A lone tyrosine sits among leucine and alanine side chains in a largely nonpolar helical patch of the target, an HTH cro/C1-type domain-containing protein from Enterobacterales. The binder, a nanobody, covers this patch with CDR3, while CDR2 pairs with a strand near the target's C-terminus.

Target sequence: MKRSHDTVIINHRLINRQGNTVIGKRLRLARVNVGLTQAELGRQAGIDEESAGARVSQYEKETHAPDFKLVCRFAAVLDVPEAYFYAVDDDLATLILQYHRYKKNNPNSTLLITPQ

Starting nanobody: EVQLVESGGGLVQPGGSLTLSCAASGSSISTYYMAWYRQAPGKKRELVAGILSNGIILYMDSVKGRFTISRDNAKNSVYLQMNSLRAEDTAVYYCAATDRRMGGYGYFYWGQGTLVTVSS

In silico complex, binder last:
């Protein structure tokens, strides 16, 4: 779905025709967690220093979207799976991070996921 | 802000059972990812079990089938039923919480821990 002024119901949620994206929210949360400024994140992800802070700010505000290659560079800098940035569901995002953290700390072990 | 208080630790023989409780106060845990971690002497703190706000449960491999995590949002509490306990389960057990709406990056709140000793 693309940005528009109309409201559409998807999966019993009210959204505009542009759809819900979470890249900005996820990027900010991951960046703050590692203690990087927007400019520092942008530089480490390979954005020119003069525009690094402004471009990351725009991505976090979702006035512009990073392409997938840039998202992968952000993921590498922030040490999170790239899927985290696209998980609209907060529980899925949490699951992605808990799995990633577990495997990082326990590379030879399995984390089991089960329904209640 | 959430405060967490663990209880139920103690000395138990191998093969025995214990139930750990984690009482939360300050905020409702209904939107929180809740977890139990443990730290044995000389070891890093490790995840034992977690339960997401939507009810999905995570277990470390070595405790699956022996431990059961559960939550009771009405009592603002989380539990860890530990069965078939082994000497290697000896550790201080910590309750941990973070708000799922932060995507797993929320501040982690920790209890003070409760000691479980499994010894013949």
């Amino acid at each position: 779905m693309k940005r528009s002024h109309d409201t559409v119901i998807i999966n019993h949620r009210l959204i505009n025709r542009q759809g819900n994206t979470v890249i900005g929210k996820r990027l900010r949360l991951a960046r703050v967690n590692v203690g990087l400024t927007q400019a520092e994140l942008g530089r480490q992800a390979g954005i020119d220093e003069e525009s690094a802070g402004a471009r990351v700010s725009q991505y976090e505000k979702e006035t512009h979207a990073p392409d997938f290659k840039l998202v992968c560079r952000f993921a590498a800098v922030l040490d999170v799976p790239e899927a985290y940035f696209y998980a609209v569901d907060d529980d899925l995002a949490t699951l992605i991070l808990q799995y990633h953290r577990y495997k990082k700390n326990n590379p030879n072990s399995t984390l089991l996921i089960t329904p209640q | 802000e959430v405060q967490l208080v663990e209880s139920g630790g103690g000395l138990v023989q191998p093969g025995g059972s214990l139930t750990l409780s984690c009482a939360a106060s300050g905020s409702s845990i209904s939107t929180y990812y809740m977890a139990w971690y443990r730290q044995a002497p000389g070891k890093k703190r490790e995840l034992v079990a977690g339960i997401l706000s939507n009810g999905i449960i995570l277990y470390m491999d070595s405790v699956k089938g022996r431990f059961t995590i559960s939550r009771d949002n009405a009592k603002n509490s989380v539990y860890l039923q530990m069965n078939s306990l082994r000497a290697e389960d000896t550790a201080v057990y910590y309750c941990a919480a973070t708000d799922r709406r932060m995507g797993g990056y929320g501040y982690f709140y920790w209890g003070q821990g409760t000691l479980v000793t499994v010894s013949s």

Residues are numbered sequentially along each chain, not by an antibody scheme. All structures and binding effects here are computed and would need confirming by experiment.

## Design 1

Problem: How does the binder substitution Tyr107→Pro affect the thermodynamic favourability of binding?

Solution: It is predicted to go up, and Pro107 is carried forward. Neither residue makes a lasting target contact from this CDR3 position. Nearby, the binder's Gly103 gains a backbone hydrogen bond to target Tyr84, although its Arg100 loses a salt bridge to target Asp90. Proline may help indirectly by restricting the loop's shape.

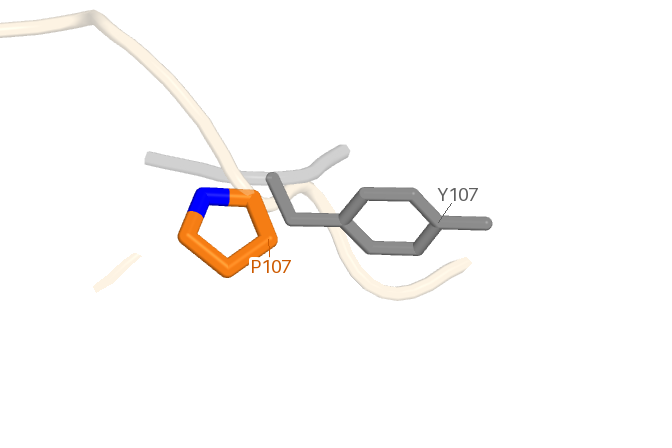
Tyr107→Pro is shown with the old side chain gray and the new one orange; target residues, blue in close-ups, are too distant to appear. Only one of the repeated predictions is pictured each time, with dashes for its possible hydrogen bonds; some don't hold up in repeat predictions, and the text doesn't count them.

## Design 2

Problem: Explain briefly how Leu52→Arg changes binding.

Solution: It severely erodes predicted binding, so Leu52 stays. This CDR2 leucine rests against target Thr94, whereas the arginine variant cannot be placed reliably on the target. A long, charged side chain probably fits poorly here.

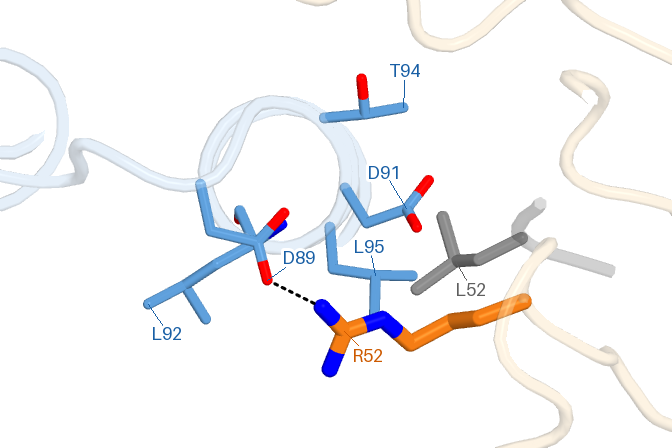
Leu52→Arg is shown with target Asp91, Thr94 and Leu95.

## Design 3

Problem: What is Gly55→Ser likely to do to binding?

Solution: It is expected to diminish it, and Gly55 remains. Serine keeps this CDR2 position's backbone hydrogen bond with target Gln116 and adds side-chain contacts there. However, the binder's Gly104 loses backbone bonds to target Thr94 and Gln98, which may outweigh the local gain.

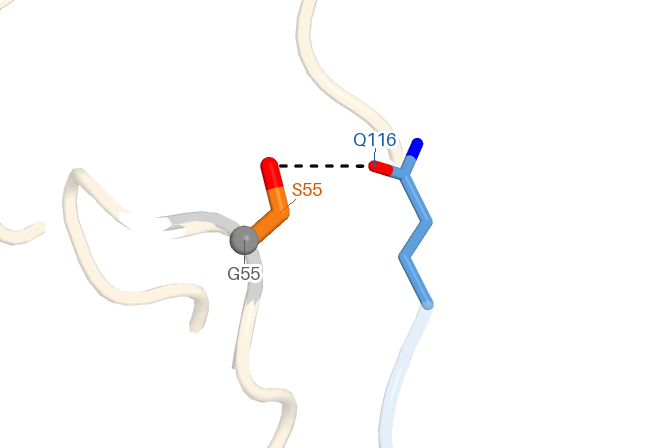
Gly55→Ser is shown beside target Gln116.

## Design 4

Problem: Is the variant with Ser53→Tyr and Gly103→Tyr better, worse or the same for binding, compared with the best design so far?

Solution: It is predicted to be far worse, and neither substitution is kept. Beforehand, Ser53 in CDR2 hydrogen-bonds to target Asp91, and the backbone of Gly103 in CDR3 to target Tyr84. Afterwards, no dependable bound arrangement emerges. Crowding is plausible, but either ring could be responsible.

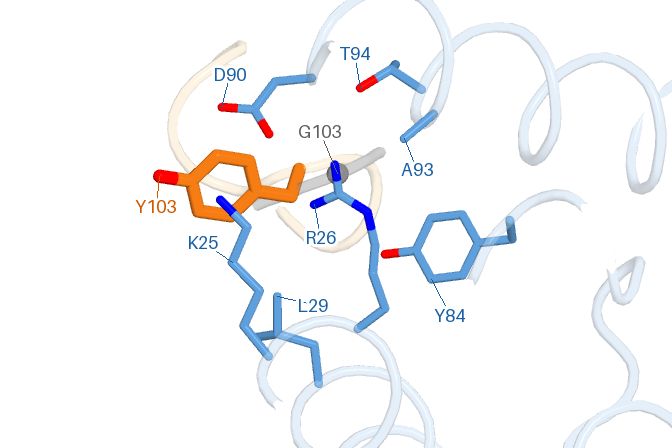
Gly103→Tyr is shown with target Arg26, Leu29, Tyr84 and Asp90.

## Design 5

Problem: How does Ile57→Leu with Arg100→Ser stack up against the best design so far?

Solution: It comes out ahead in predicted binding, and both are carried forward. In CDR2, Leu57 keeps the backbone bond with target Thr114 but loses isoleucine's contact with target Gln116. In CDR3, Arg100 lies against target Asp90, whereas Ser100 hydrogen-bonds to target Asp91, a natural partner for a hydroxyl. The binder's Leu52 also reaches target Leu95. Neither substitution can take sole credit.

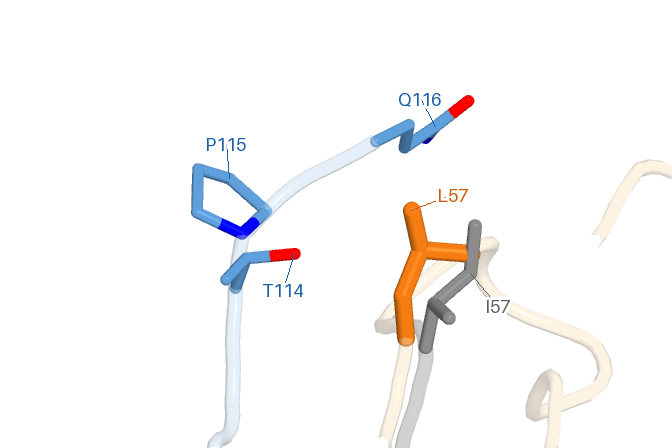
Ile57→Leu is shown with target Thr114, Pro115 and Gln116.

## Design 6

Problem: What happens to the favourability of binding with Gly104→Thr?

Solution: Computed favourability goes down, so Gly104 stays. Threonine retains this CDR3 position's backbone bond to target Arg101, adds a side-chain bond to it, and touches target Thr94 and Gln98. Yet the neighbouring Gly103 loses its bond to target Tyr84, suggesting that a branched residue distorts the loop.

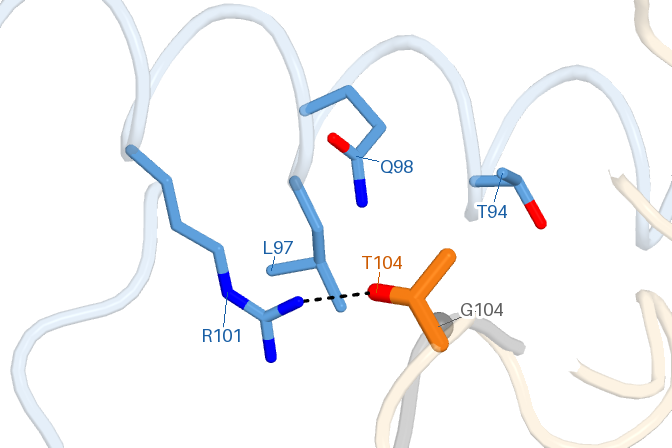
Gly104→Thr is shown with target Thr94, Gln98 and Arg101.

## Design 7

Problem: How do Leu52→Tyr and Ile56→Gln together change binding?

Solution: They sharply erode modelled binding, and both CDR2 substitutions are dropped. Tyr52 keeps leucine's contacts with target Thr94 and Leu95, and adds target Asp91 and a hydrogen bond to Gln98. Gln56 engages target Ile113 and Thr114, which isoleucine only grazes. Meanwhile, the framework's Leu47 and Met60 lose contact with target Tyr102, so the new contacts may come at the cost of shifting the binder.

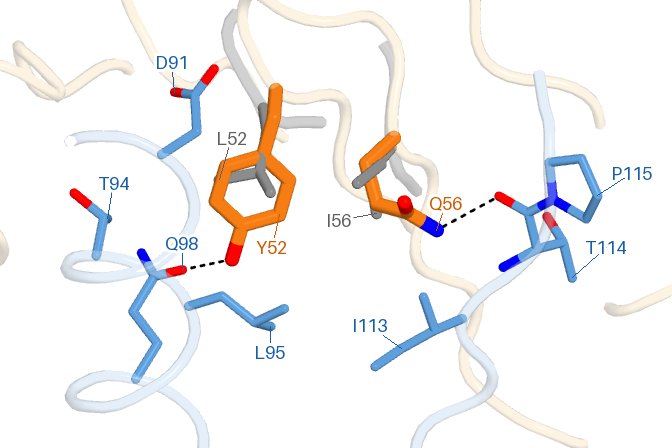
Leu52→Tyr and Ile56→Gln are shown with target Leu95, Gln98, Ile113 and Thr114.

## Design 8

Problem: What is the likely effect of Ile56→Asn on binding?

Solution: Predicted binding diminishes, and Ile56 remains. Isoleucine skims target Ile113 and Thr114, while asparagine skims target Thr114, Pro115 and Gln116. These faint contacts do not explain the decline.

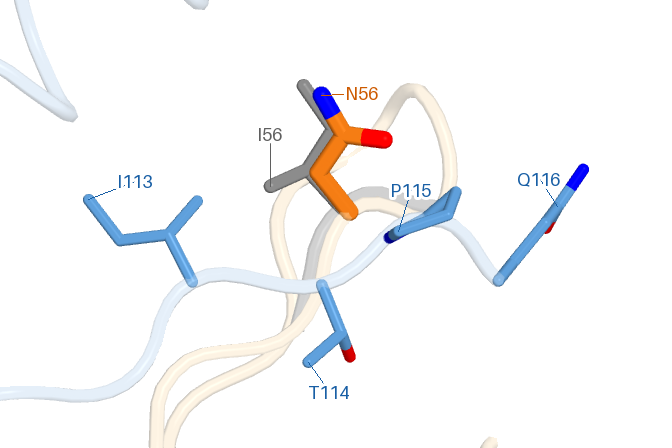
Ile56→Asn is shown with target Ile113 through Gln116.

## Design 9

Problem: Does Leu57→Trp make the best design so far better, worse or no different at binding?

Solution: The prediction is much worse, so Leu57 stays. Tryptophan preserves the backbone bond with target Thr114 and adds contact with target Gln116. Its bulk may be awkward beside the strand, but the contacts show no clear cause.

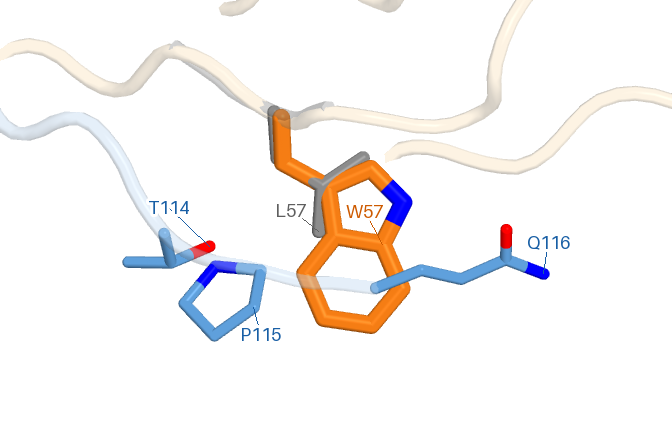
Leu57→Trp is shown with target Thr114, Pro115 and Gln116.

## Design 10

Problem: How does Ser100→Arg with Tyr105→Phe compare with the best design so far?

Solution: Predicted binding is roughly level, and neither is adopted. Arg100 replaces serine's hydrogen bond with salt bridges to target Asp89 and Asp91. Also in CDR3, Phe105 covers the same target patch as tyrosine (Leu29, Ala30, Asn33, Tyr84 and Leu97) and reaches target Arg101. The tyrosine hydroxyl seems dispensable, though the two effects could cancel.

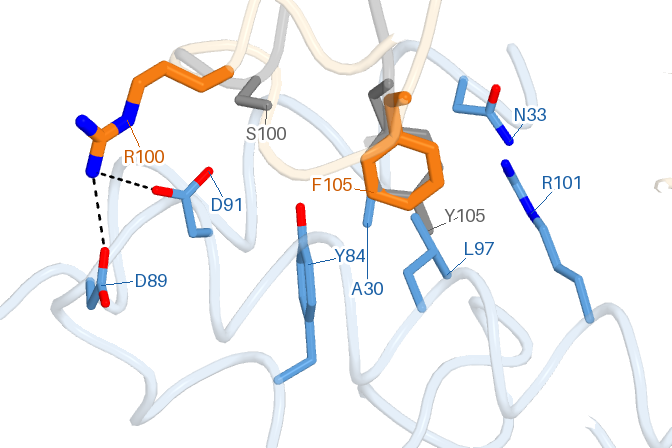
Tyr105→Phe and Ser100→Arg are shown with target Tyr84, Asp89, Asp91 and Leu97.

## Design 11

Problem: How is the favourability of binding affected by Leu58→Val plus Tyr59→Pro?

Solution: It falls steeply in the prediction, and neither CDR2 substitution is kept. Leu58 spans target Leu95 and Leu111, but the shorter valine reaches only Leu95. Pro59 retains a backbone bond with target Leu112 and rests against it, though proline generally suits strands poorly. Either change could drive the loss.

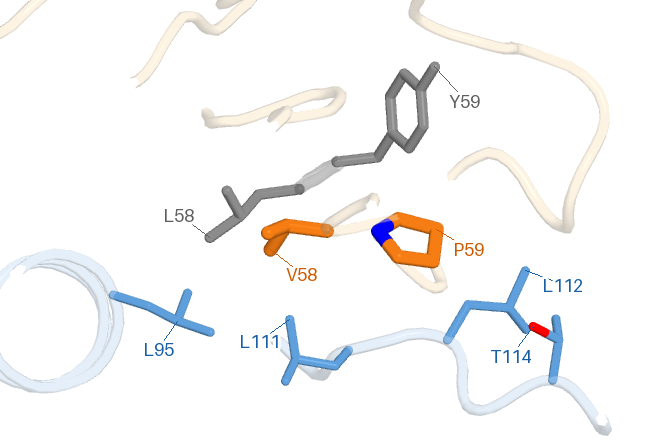
Leu58→Val and Tyr59→Pro are shown with target Leu95, Leu111 and Leu112.

## Design 12

Problem: Say briefly how Ser53→Thr changes binding.

Solution: It leaves predicted binding about as it is, and Ser53 stays. Both residues hydrogen-bond to target Asp91 through backbone and side chain, so the extra methyl group appears tolerated.

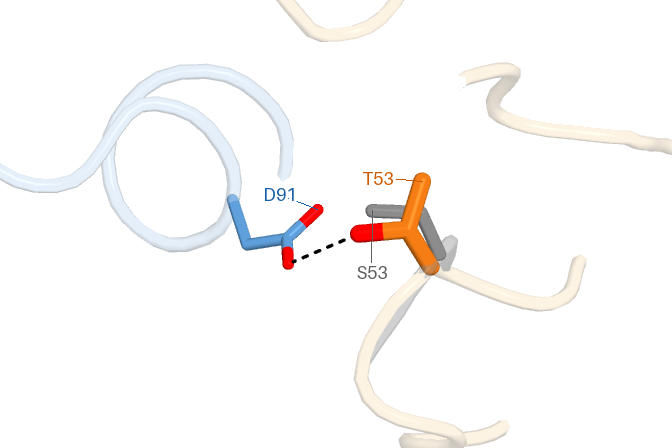
Ser53→Thr is shown beside target Asp91.

## Design 13

Problem: What is Leu58→Phe likely to do to binding?

Solution: It is expected to diminish it greatly, so Leu58 remains. The ring keeps target Leu95 and Leu111 and adds target Gln98 and Ile113, but the binder's Met60 parts from target Tyr102. The larger side chain may disturb the neighbouring framework packing.

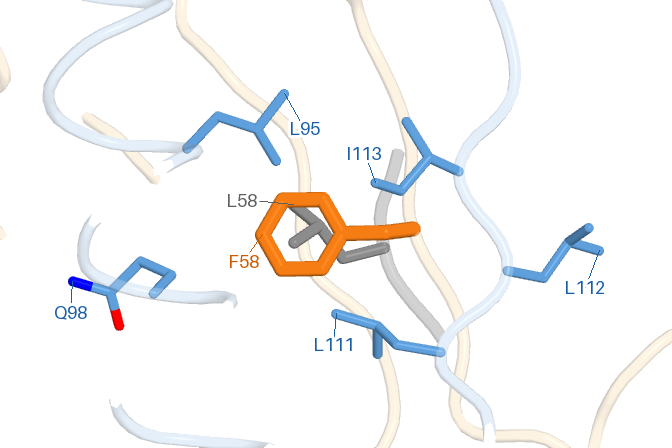
Leu58→Phe is shown with target Leu95, Gln98, Leu111 and Ile113.

## Design 14

Problem: Is binding better, worse or the same with Tyr105→Val, relative to the best design so far?

Solution: It is predicted to be better, and Val105 is carried forward. Valine keeps tyrosine's contacts across the helical patch, while its backbone gains hydrogen bonds to target Asn33 and Arg101. The binder's Met102 regains target Leu29, although its Ser53 and Ser100 give up bonds to target Asp91. A compact nonpolar side chain may let the CDR3 backbone settle closer.

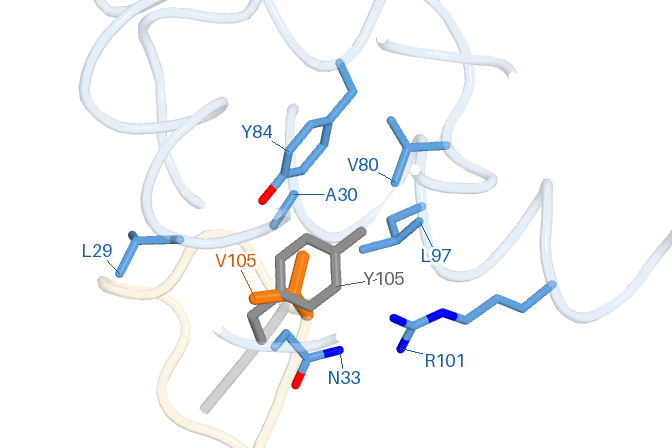
Tyr105→Val is shown with target Leu29, Asn33, Tyr84, Leu97 and Arg101.

## Design 15

Problem: Where does Gly103→Ser with Phe108→Arg stand against the best design so far?

Solution: It falls behind in computed binding, and both CDR3 substitutions are dropped. Ser103 touches target Arg26 and Tyr84, bonding to the latter through its side chain instead of its backbone. Phe108 only brushes target Gln98 and Arg101, whereas Arg108 brings positive charge near that arginine. Repulsion, a reshaped loop or both may be responsible.

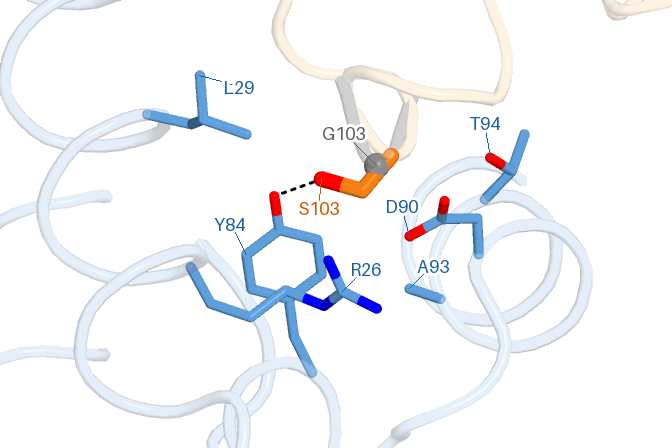
Gly103→Ser is shown with target Arg26, Leu29 and Tyr84.

## Design 16

Problem: How does Val105→Phe affect the favourability of binding?

Solution: It is predicted to go down, so Val105 stays. Phenylalanine covers the same patch and adds target Val80, but loses the backbone bonds to target Asn33 and Arg101. Like tyrosine, it probably holds the backbone farther away.

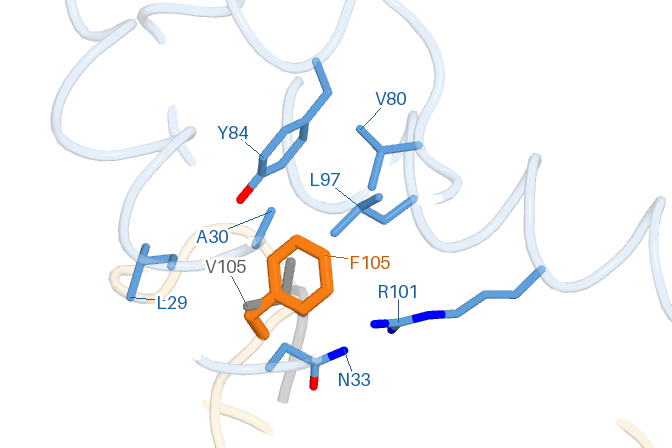
Val105→Phe is shown with target Asn33, Val80, Tyr84 and Arg101.

## What the predictions favour

The best design overall is Design 14, which carries Ile57→Leu, Arg100→Ser, Tyr105→Val and Tyr107→Pro and is predicted to bind far better than the start.

Final nanobody: EVQLVESGGGLVQPGGSLTLSCAASGSSISTYYMAWYRQAPGKKRELVAGILSNGILLYMDSVKGRFTISRDNAKNSVYLQMNSLRAEDTAVYYCAATDSRMGGVGPFYWGQGTLVTVSS

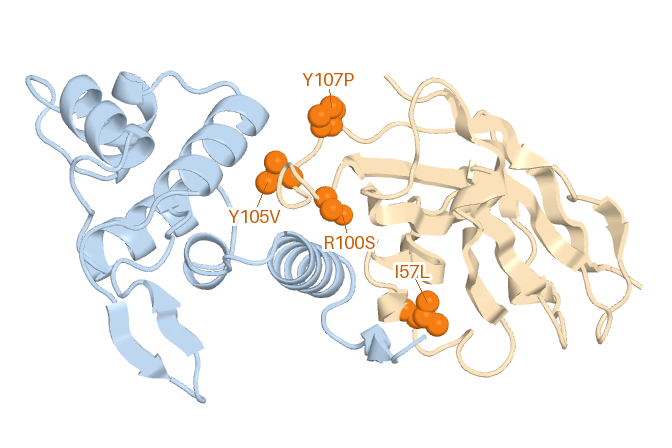
The final complex is shown with the target pale blue, the binder pale orange and the side chains that differ from the start as orange spheres.

In CDR3, the predictions favour a compact nonpolar residue at 105, with valine preferred to an aromatic ring beside target Tyr84. They also favour glycines at 103 and 104, whose backbones bond to the target's helices, and proline at 107. Positive charge at 108, near target Arg101, looks risky.

In CDR2, they favour leucines at 52 and 58 against target Leu95, a small hydroxyl side chain at 53 for target Asp91, and keeping Gly55 and Ile56. The backbones of binder residues 57, 59 and 61 pair with target Thr114, Leu112 and Thr110, while the framework's nonpolar Leu47 and Met60 cover target Tyr102.

The main thing to avoid is extra bulk at binder positions 52, 57 and 58. On this target, a larger side chain often adds local contacts while predicted binding falls, so judge each substitution by what happens across the whole interface.